Engineer: The target is a TonB-dependent receptor from Cytophagales, possibly a single domain of it.
Target sequence: MKKQFLFTLFFAFFFAAMSQIQAQSRTVSGTVKDYEGKALQGITVQIKGTTMGAGTNANGGFKMKAGIGVLLVFSKKGFITEEVAIGNKTQIDVTMYPDTRKGKRKRKKAMKKKK
Starting antibody, heavy-chain then light-chain variable domain: VH: EVQLQQSGPELVQPGASVKISCKTSGYDFELYFTHWVKQSHGKSLEWIGGIFPMSDKISYKQSFKDKATLTVDKSSSTAYMELNSLTSEDSAVYYCATLGFDYWGQGTLVTVSA VL: DILLTQSPAILSVSPGERVSFSCRASQSVSYGLHWFQQRINGSPRLLIEYASSSASGIPSRFSGSGSGTDFTLTINSVESEDIADYYCQQFGRTPPTFGSGTKLEIK

Predicted structure:
Amino acid sequence: MKKQFLFTLFFAFFFAAMSQIQAQSRTVSGTVKDYEGKALQGITVQIKGTTMGAGTNANGGFKMKAGIGVLLVFSKKGFITEEVAIGNKTQIDVTMYPDTRKGKRKRKKAMKKKK
Amino acid sequence: EVQLQQSGPELVQPGASVKISCKTSGYDFELYFTHWVKQSHGKSLEWIGGIFPMSDKISYKQSFKDKATLTVDKSSSTAYMELNSLTSEDSAVYYCATLGFDYWGQGTLVTVSA
Amino acid sequence: DILLTQSPAILSVSPGERVSFSCRASQSVSYGLHWFQQRINGSPRLLIEYASSSASGIPSRFSGSGSGTDFTLTINSVESEDIADYYCQQFGRTPPTFGSGTKLEIK
Repeated sequence: MKKQFLFTLFFAFFFAAMSQIQAQSRTVSGTVKDYEGKALQGITVQIKGTTMGAGTNANGGFKMKAGIGVLLVFSKKGFITEEVAIGNKTQIDVTMYPDTRKGKRKRKKAMKKKK
Repeated sequence: EVQLQQSGPELVQPGASVKISCKTSGYDFELYFTHWVKQSHGKSLEWIGGIFPMSDKISYKQSFKDKATLTVDKSSSTAYMELNSLTSEDSAVYYCATLGFDYWGQGTLVTVSA
Repeated sequence: DILLTQSPAILSVSPGERVSFSCRASQSVSYGLHWFQQRINGSPRLLIEYASSSASGIPSRFSGSGSGTDFTLTINSVESEDIADYYCQQFGRTPPTFGSGTKLEIK
């Protein structure tokens, strides 16, 4: 009862908030690194479902305009694609994992830690 | 200053190919999509595709997948679009655009003579 | 592909008047809509991004509103330099698509 009520209120609030937010274009920036902390150059950062985006430079940095509340998709051949909801943030830092058995294992461990 | 400078007008025969260039300056060319857009006379704009110079990512509108080929030359910060098997329906002004759609080239008129 | 319907096709107004341009999408594009100005023999110029945010260097008389399927571009006080065609573009879904345009004429 309490969990379902709180979940329903949170879900309703989240949808209501999204429906009331007028999109604002903001400069979003950040860094992309692998699980060893090495900067990842050449990562595509793209607004989900669009062709709007930017790449990461030699320092793993990216800079682009994006609306509030979009999903950013971080991708490169050989890496597990990451989707990040940015909300109202303008600084987005992402860790990416190689699309290998070892990378998948490291990613799974990292996702458990965030719980 | 961000600038996109396109190659000059082309007058070509049906069945030929044309390659349009878009030379860029004033930003990091490798880090942003370059988009190509068609505008037929008296008609609206139509997105052809986009290419991301740093990766192997190329996206085409389905109707242009067999018509257009997008490439880049990173060393000269230049994007290219090749149109093949030209017909009168390909006569249009073609634009390149980048940093989303913030900056546009001046357009390249392609005329396919009957 | 998402169809954008712009209305009216032609707006004819006097300098200083308020005008509004309508753009309707066949499906929701959320806030993924841009407005462009194209003067005769010119390239498209980005005016409004993400439905409501002014692009860099755009005069304050231009504003945008809407979300989902219904979008409006407004010029609060039209100036003679605003003579142009105006296009909406959605990028909320692939492929990006453009409206048919509205021509603004000054009396």
The structures are computed, and so are the changes in binding, which come from a model scoring predicted interfaces; nothing here is measured. Residues are counted straight along each chain. The first candidate carries heavy-chain Phe52Tyr/light-chain Glu49Ser. What did the old residues do?

Analyst: Heavy-chain Phe52, in CDR-H2, packs against target Thr44, Ala54 and Gly55. Light-chain Glu49, a framework residue, hydrogen-bonds to target Ser25 and forms a salt bridge with target Lys65. The pair is predicted to be strongly deleterious, so the starting design stays the reference. Tyr52 keeps its predecessor's contacts and adds a hydrogen bond to the backbone of target Gly55, while Ser49 only grazes target Ser25. Losing the negative charge opposite Lys65 probably hurts, though the pair doesn't isolate it.

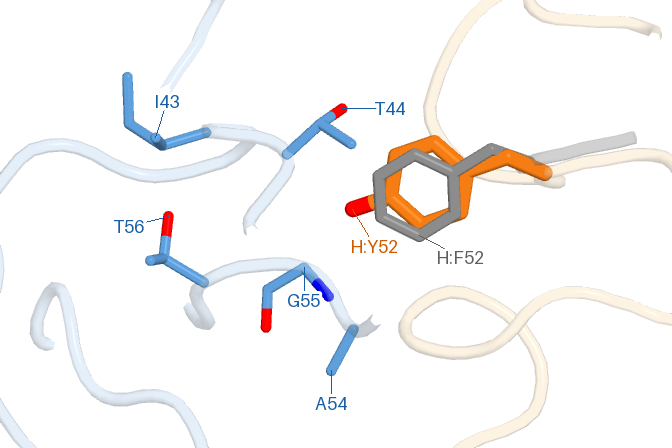
Close-up of heavy-chain Phe52Tyr, with the old side chain gray, the new one orange and target residues Ile43, Thr44, Ala54, Gly55 and Thr56 blue. Each close-up shows one of several predicted models, with close polar atoms joined by dashes; a bond that most other predictions lack is treated as absent in the text.

Engineer: Next, on the same reference, is heavy-chain Gly100Arg/light-chain Ser52Ala. What is at stake there?

Analyst: Little direct contact. Heavy-chain Gly100, in CDR-H3, sits at the edge of target Met52, and light-chain Ser52, in CDR-L2, has no lasting contact. Even so, computed binding goes down sharply, and the reference is unchanged. The model finds no reliable placement for either new residue, so there are no new contacts to read. Arginine puts a long, charged side chain where there was none, which may crowd the interface, but the two mutations can't be separated.

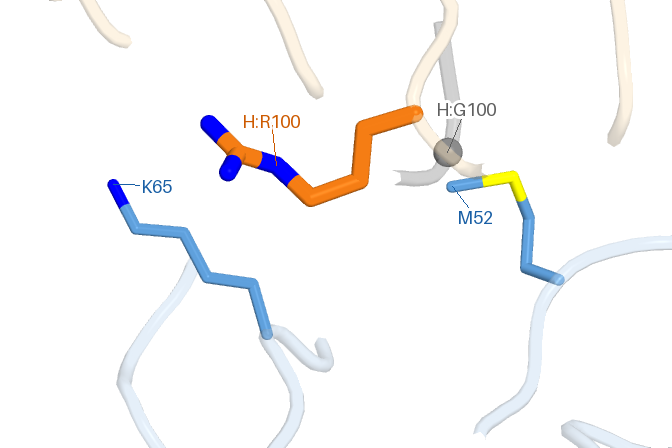
Close-up of heavy-chain Gly100Arg near target residues Met52 and Lys65.

Engineer: Now heavy-chain Phe52Trp alone. Phe52 is the residue that packs against target Thr44, Ala54 and Gly55. How does tryptophan do?

Analyst: It comes out ahead in the prediction and becomes the reference. Trp52 touches target Thr44, Gln46, Gly53 and Ala54, giving up Gly55. Nearby, heavy-chain Met54 picks up target Thr44 and Gly55, while heavy-chain Leu31 loses target Asn57. The likely reason is size: a larger aromatic ring can cover more of this surface.

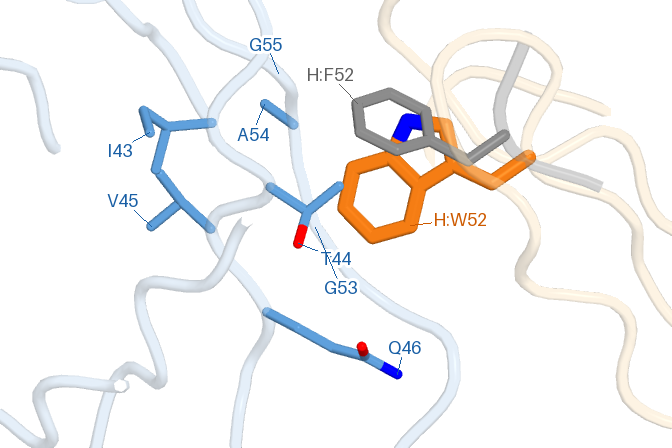
Close-up of heavy-chain Phe52Trp with target residues Ile43, Thr44, Val45, Gln46, Gly53, Ala54 and Gly55.

Engineer: With Trp52 in place, the next candidate has heavy-chain Phe101Leu, in CDR-H3. What does Phe101 touch?

Analyst: It packs against target Met52. The mutation is predicted to diminish binding, so the Trp52 design remains the reference. Leu101 makes no lasting contact with the target. Leucine is hydrophobic too, but smaller and without a ring, and it seems unable to replace phenylalanine here.

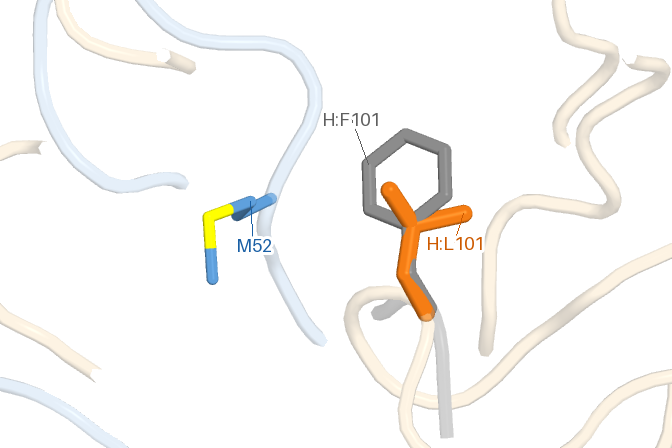
Close-up of heavy-chain Phe101Leu with target residue Met52.

Engineer: Then heavy-chain Tyr32Gly/light-chain Phe91Ile, which changes CDR-H1 and CDR-L3 together. What were those two doing?

Analyst: Heavy-chain Tyr32 packs against target Ala54, and its side chain hydrogen-bonds to the backbone of target Lys63. Light-chain Phe91 packs against target Met52. Together the mutations are predicted to be severely deleterious, and the reference holds. Neither new residue is placed with confidence. Glycine has no side chain with which to replace tyrosine's contacts, a plausible cause, but Phe91Ile may share the blame.

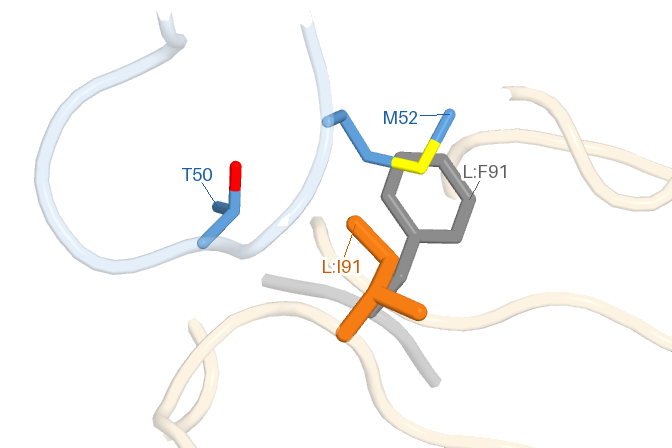
Close-up of light-chain Phe91Ile with target residues Thr50 and Met52.

Engineer: Light-chain position 91 comes up again, this time alone, as Phe91Leu. Does the contact with target Met52 depend on the ring?

Analyst: Apparently not: the mutation is predicted to be neutral, and the reference is kept as it was. Leu91 still packs against target Met52, although heavy-chain Phe101 loses its own contact with that residue. Both side chains at 91 are hydrophobic, which may be enough for this methionine.

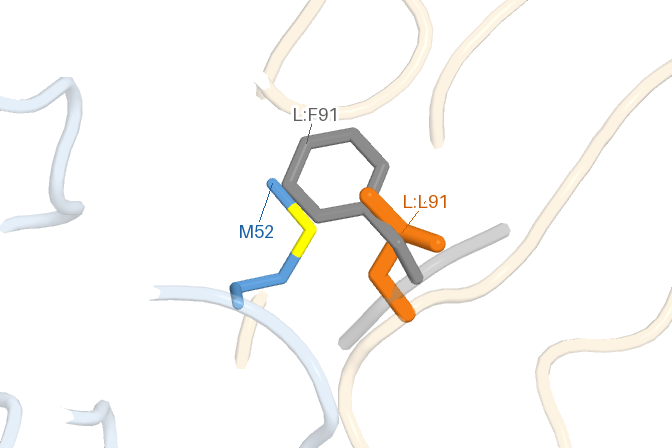
Close-up of light-chain Phe91Leu with target residue Met52.

Engineer: Back to CDR-H2 for heavy-chain Met54Val. What does Met54 reach in the current reference?

Analyst: Target Gly42, Thr44 and Gly55. Valine is predicted to boost binding, and this candidate becomes the new reference. Yet Val54 itself touches only target Gly42. Heavy-chain Leu31 regains target Asn57, while light-chain Glu49 no longer packs against target Lys65, though its salt bridge remains. The contacts don't clearly explain the gain.

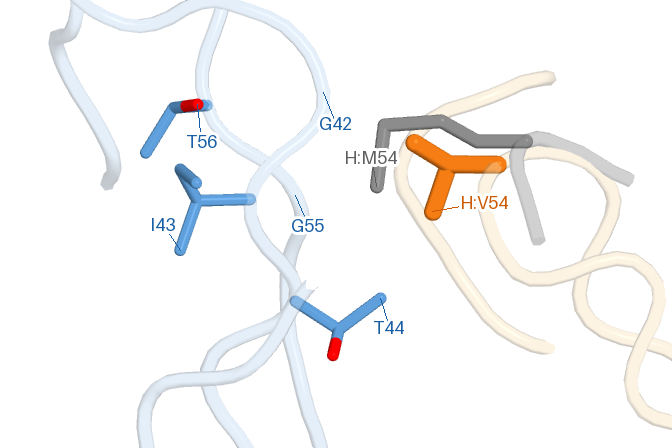
Close-up of heavy-chain Met54Val with target residues Gly42, Ile43, Thr44, Gly55 and Thr56.

Engineer: On the design with Trp52 and Val54, heavy-chain Lys57Leu follows, also in CDR-H2. What does the lysine contribute?

Analyst: In this reference it comes only marginally close to target Gln46. Swapping it leaves computed binding about level, so Lys57 stays. Leu57 has no lasting contact. Elsewhere, heavy-chain His35 gains a hydrogen bond to the backbone of target Thr51, and heavy-chain Asp102 forms a salt bridge with target Lys65. With so slight a contact at the start, there was probably little to lose.

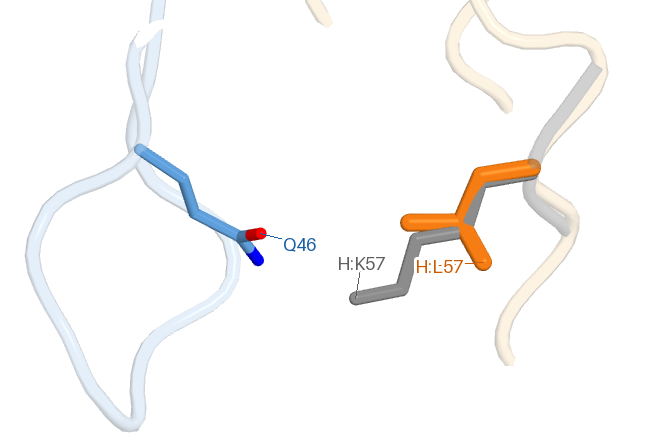
Close-up of heavy-chain Lys57Leu with target residue Gln46.

Engineer: Heavy-chain Tyr32Ile/light-chain Gly92Asp is next. Tyr32 has its packing on target Ala54 and its bond to the Lys63 backbone. And Gly92?

Analyst: Light-chain Gly92, in CDR-L3, lies at the margin of target Gly49 and Thr50. The pair falls far behind in the prediction, and the reference stands. Neither replacement has a dependable position. Isoleucine's side chain can't form tyrosine's hydrogen bond, which may matter, but the added aspartate is an equally open suspect.

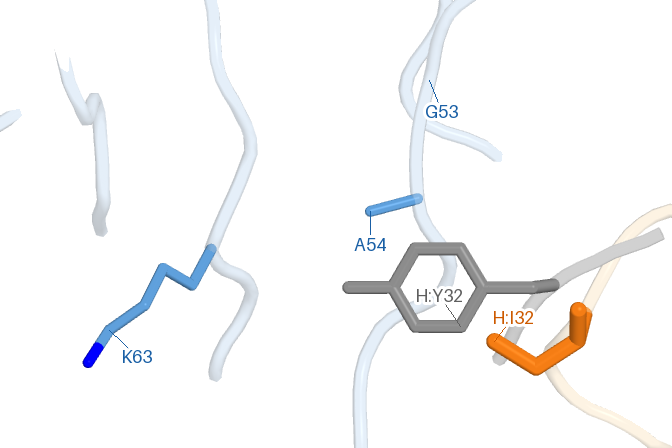
Close-up of heavy-chain Tyr32Ile with target residues Gly53, Ala54 and Lys63.

Engineer: Now both residues numbered 31: heavy-chain Leu31Thr/light-chain Tyr31Ser. What do they hold?

Analyst: Heavy-chain Leu31, in CDR-H1, has a backbone-to-backbone hydrogen bond with target Gly55 and packs against Gly55, Thr56 and Asn57. Light-chain Tyr31, in CDR-L1, packs against target Gln24. This candidate is predicted to be much worse, so neither mutation is adopted. Thr31 keeps the backbone bond but loses Thr56, and Ser31 trades packing for a hydrogen bond to target Gln24. Both new side chains are smaller and more polar or less aromatic, but the pair can't show which one matters.

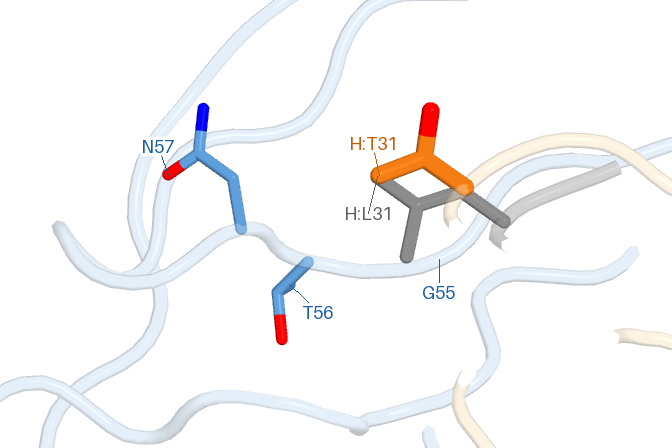
Close-up of heavy-chain Leu31Thr with target residues Gly55, Thr56 and Asn57.

Engineer: Position 54 returns with heavy-chain Val54Thr. Valine touches only target Gly42 there. Does threonine change that?

Analyst: Computed binding goes down, and Val54 is retained. Curiously, Thr54 touches more: target Gly42 and Gly55. Light-chain Ser53 stops packing against target Ser25, while light-chain Thr94 gains a backbone-to-backbone bond with target Gly49. The contacts don't account for the drop. The two side chains are similar in size, so threonine's polarity may be what suits this spot less.

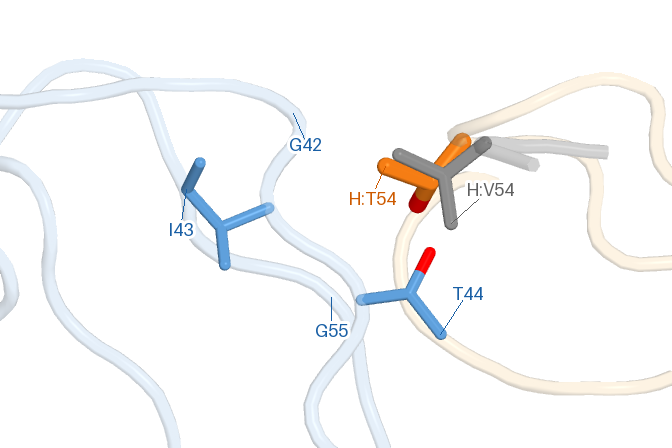
Close-up of heavy-chain Val54Thr with target residues Gly42, Ile43, Thr44 and Gly55.

Engineer: Heavy-chain Leu31Thr now appears without its light-chain partner. Leu31 still has its backbone bond to target Gly55 and its packing on Gly55, Thr56 and Asn57. What happens?

Analyst: It is predicted to be highly deleterious by itself, and the reference keeps Leu31. Thr31 again holds the backbone bond and loses target Thr56. The predicted pose also shifts, and heavy-chain His35 no longer packs against target Thr51. The backbone bond alone is evidently not enough in the model; leucine's greasy bulk probably matters.

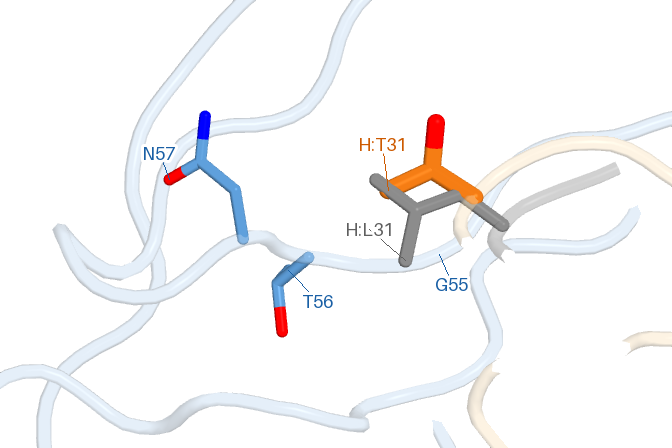
Close-up of heavy-chain Leu31Thr, tried alone, with target residues Gly55, Thr56 and Asn57.

Engineer: A hydrophobic replacement comes next, in heavy-chain Leu31Val/light-chain Gly92Glu. Gly92 is still marginal to target Gly49 and Thr50. How does this pair compare?

Analyst: It lands far behind the reference in the prediction and is dropped. Val31 keeps the backbone bond but packs only against target Gly55, losing Thr56 and Asn57. Glu92 remains marginal. A new salt bridge between heavy-chain Asp102 and target Lys65 doesn't rescue the candidate. Valine's shorter side chain could explain the lost packing, but the added glutamate clouds the verdict.

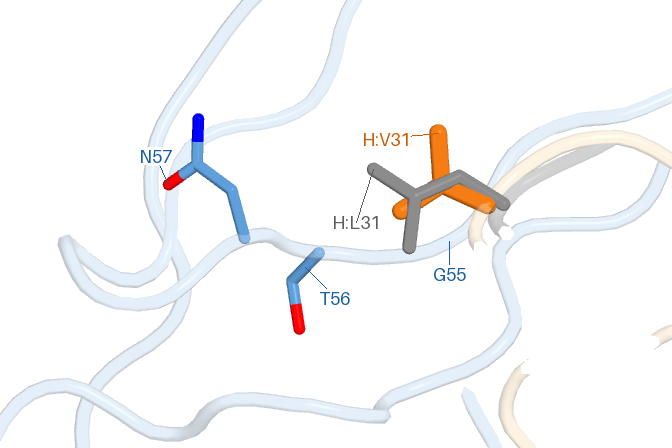
Close-up of heavy-chain Leu31Val with target residues Gly55, Thr56 and Asn57.

Engineer: Next is heavy-chain Phe33Trp/Phe101Tyr, two aromatic-for-aromatic changes. What do the phenylalanines touch?

Analyst: Phe33, in CDR-H1, packs against target Thr51 and Met52, and Phe101 against Met52. The pair is predicted to be beneficial and becomes the reference. Trp33 keeps both contacts and adds target Gly53, Tyr101 stays on Met52, and heavy-chain His35 gains a hydrogen bond to the backbone of target Thr51. Tryptophan's larger surface may help, but the credit can't be divided.

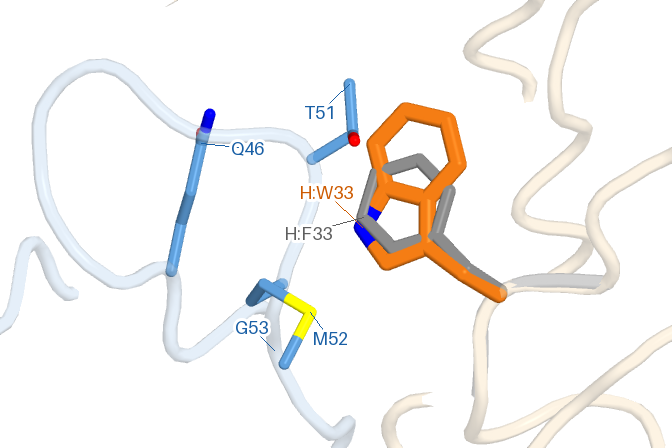
Close-up of heavy-chain Phe33Trp with target residues Gln46, Thr51, Met52 and Gly53.

Engineer: On that reference, light-chain Ser53Ala/Thr94Val removes two polar side chains. What were they bonded to?

Analyst: Ser53, in CDR-L2, hydrogen-bonds to the backbone of target Gln24 and Ser25 and packs against Ser25. Thr94, in CDR-L3, bonds to the backbone of target Gly49. The double mutation is predicted to be neutral, so it isn't carried forward. Ala53 has no lasting contact, while Val94 packs against target Thr50. Heavy-chain Asp102 also gains a salt bridge with target Lys65, and such gains may offset the lost hydrogen bonds.

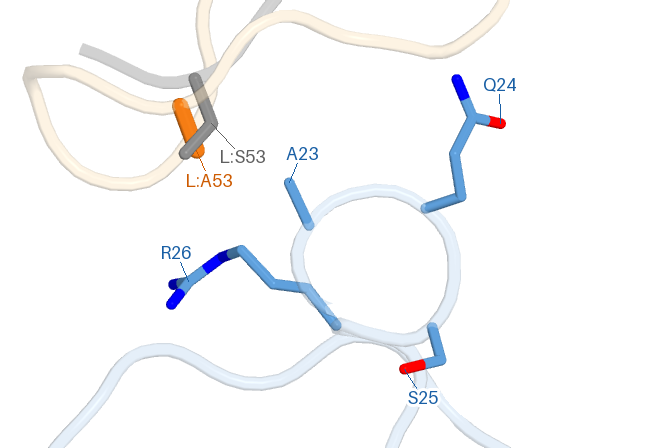
Close-up of light-chain Ser53Ala with target residues Ala23, Gln24, Ser25 and Arg26.

Engineer: So which design finishes as the best?

Analyst: The one with heavy-chain Phe33Trp/Phe52Trp/Met54Val/Phe101Tyr and an unchanged light chain. It is predicted to bind far better than the starting design, though whether it really binds is unknown.
Final antibody, heavy-chain then light-chain variable domain: VH: EVQLQQSGPELVQPGASVKISCKTSGYDFELYWTHWVKQSHGKSLEWIGGIWPVSDKISYKQSFKDKATLTVDKSSSTAYMELNSLTSEDSAVYYCATLGYDYWGQGTLVTVSA VL: DILLTQSPAILSVSPGERVSFSCRASQSVSYGLHWFQQRINGSPRLLIEYASSSASGIPSRFSGSGSGTDFTLTINSVESEDIADYYCQQFGRTPPTFGSGTKLEIK

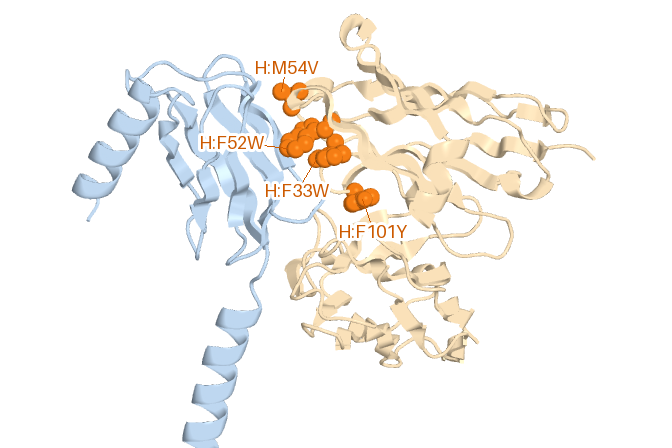
The whole final complex, target pale blue and binder pale orange, with the side chains that differ from the start as orange spheres.

Engineer: What does this target want from a binder?

Analyst: The predictions favor a hydrophobic, largely aromatic heavy-chain surface over target residues Thr44 to Asn57. At heavy-chain 52, tryptophan beats phenylalanine; tyrosine was seen only alongside the loss of Glu49. At 101, an aromatic ring is favored over leucine for meeting target Met52, and Trp33 with Tyr101 is favored as a pair. Position 31 wants leucine: threonine alone is costly, and valine fared badly in a pair. Position 54 favors compact, hydrophobic valine over both methionine and threonine.

Some advice is less certain. Keeping heavy-chain Tyr32, for its packing and hydrogen bond, and light-chain Glu49, for its charge opposite target Lys65, looks prudent, but both were changed only in pairs. The same doubt covers what to avoid: arginine at heavy-chain 100 and acidic residues at light-chain 92.

Other places look forgiving. Light-chain 91 accepts phenylalanine or leucine against Met52, heavy-chain Lys57 can become leucine, and light-chain Ser53 and Thr94 can be replaced together, all with little predicted change. A contact on the list, then, is not proof that the prediction depends on it.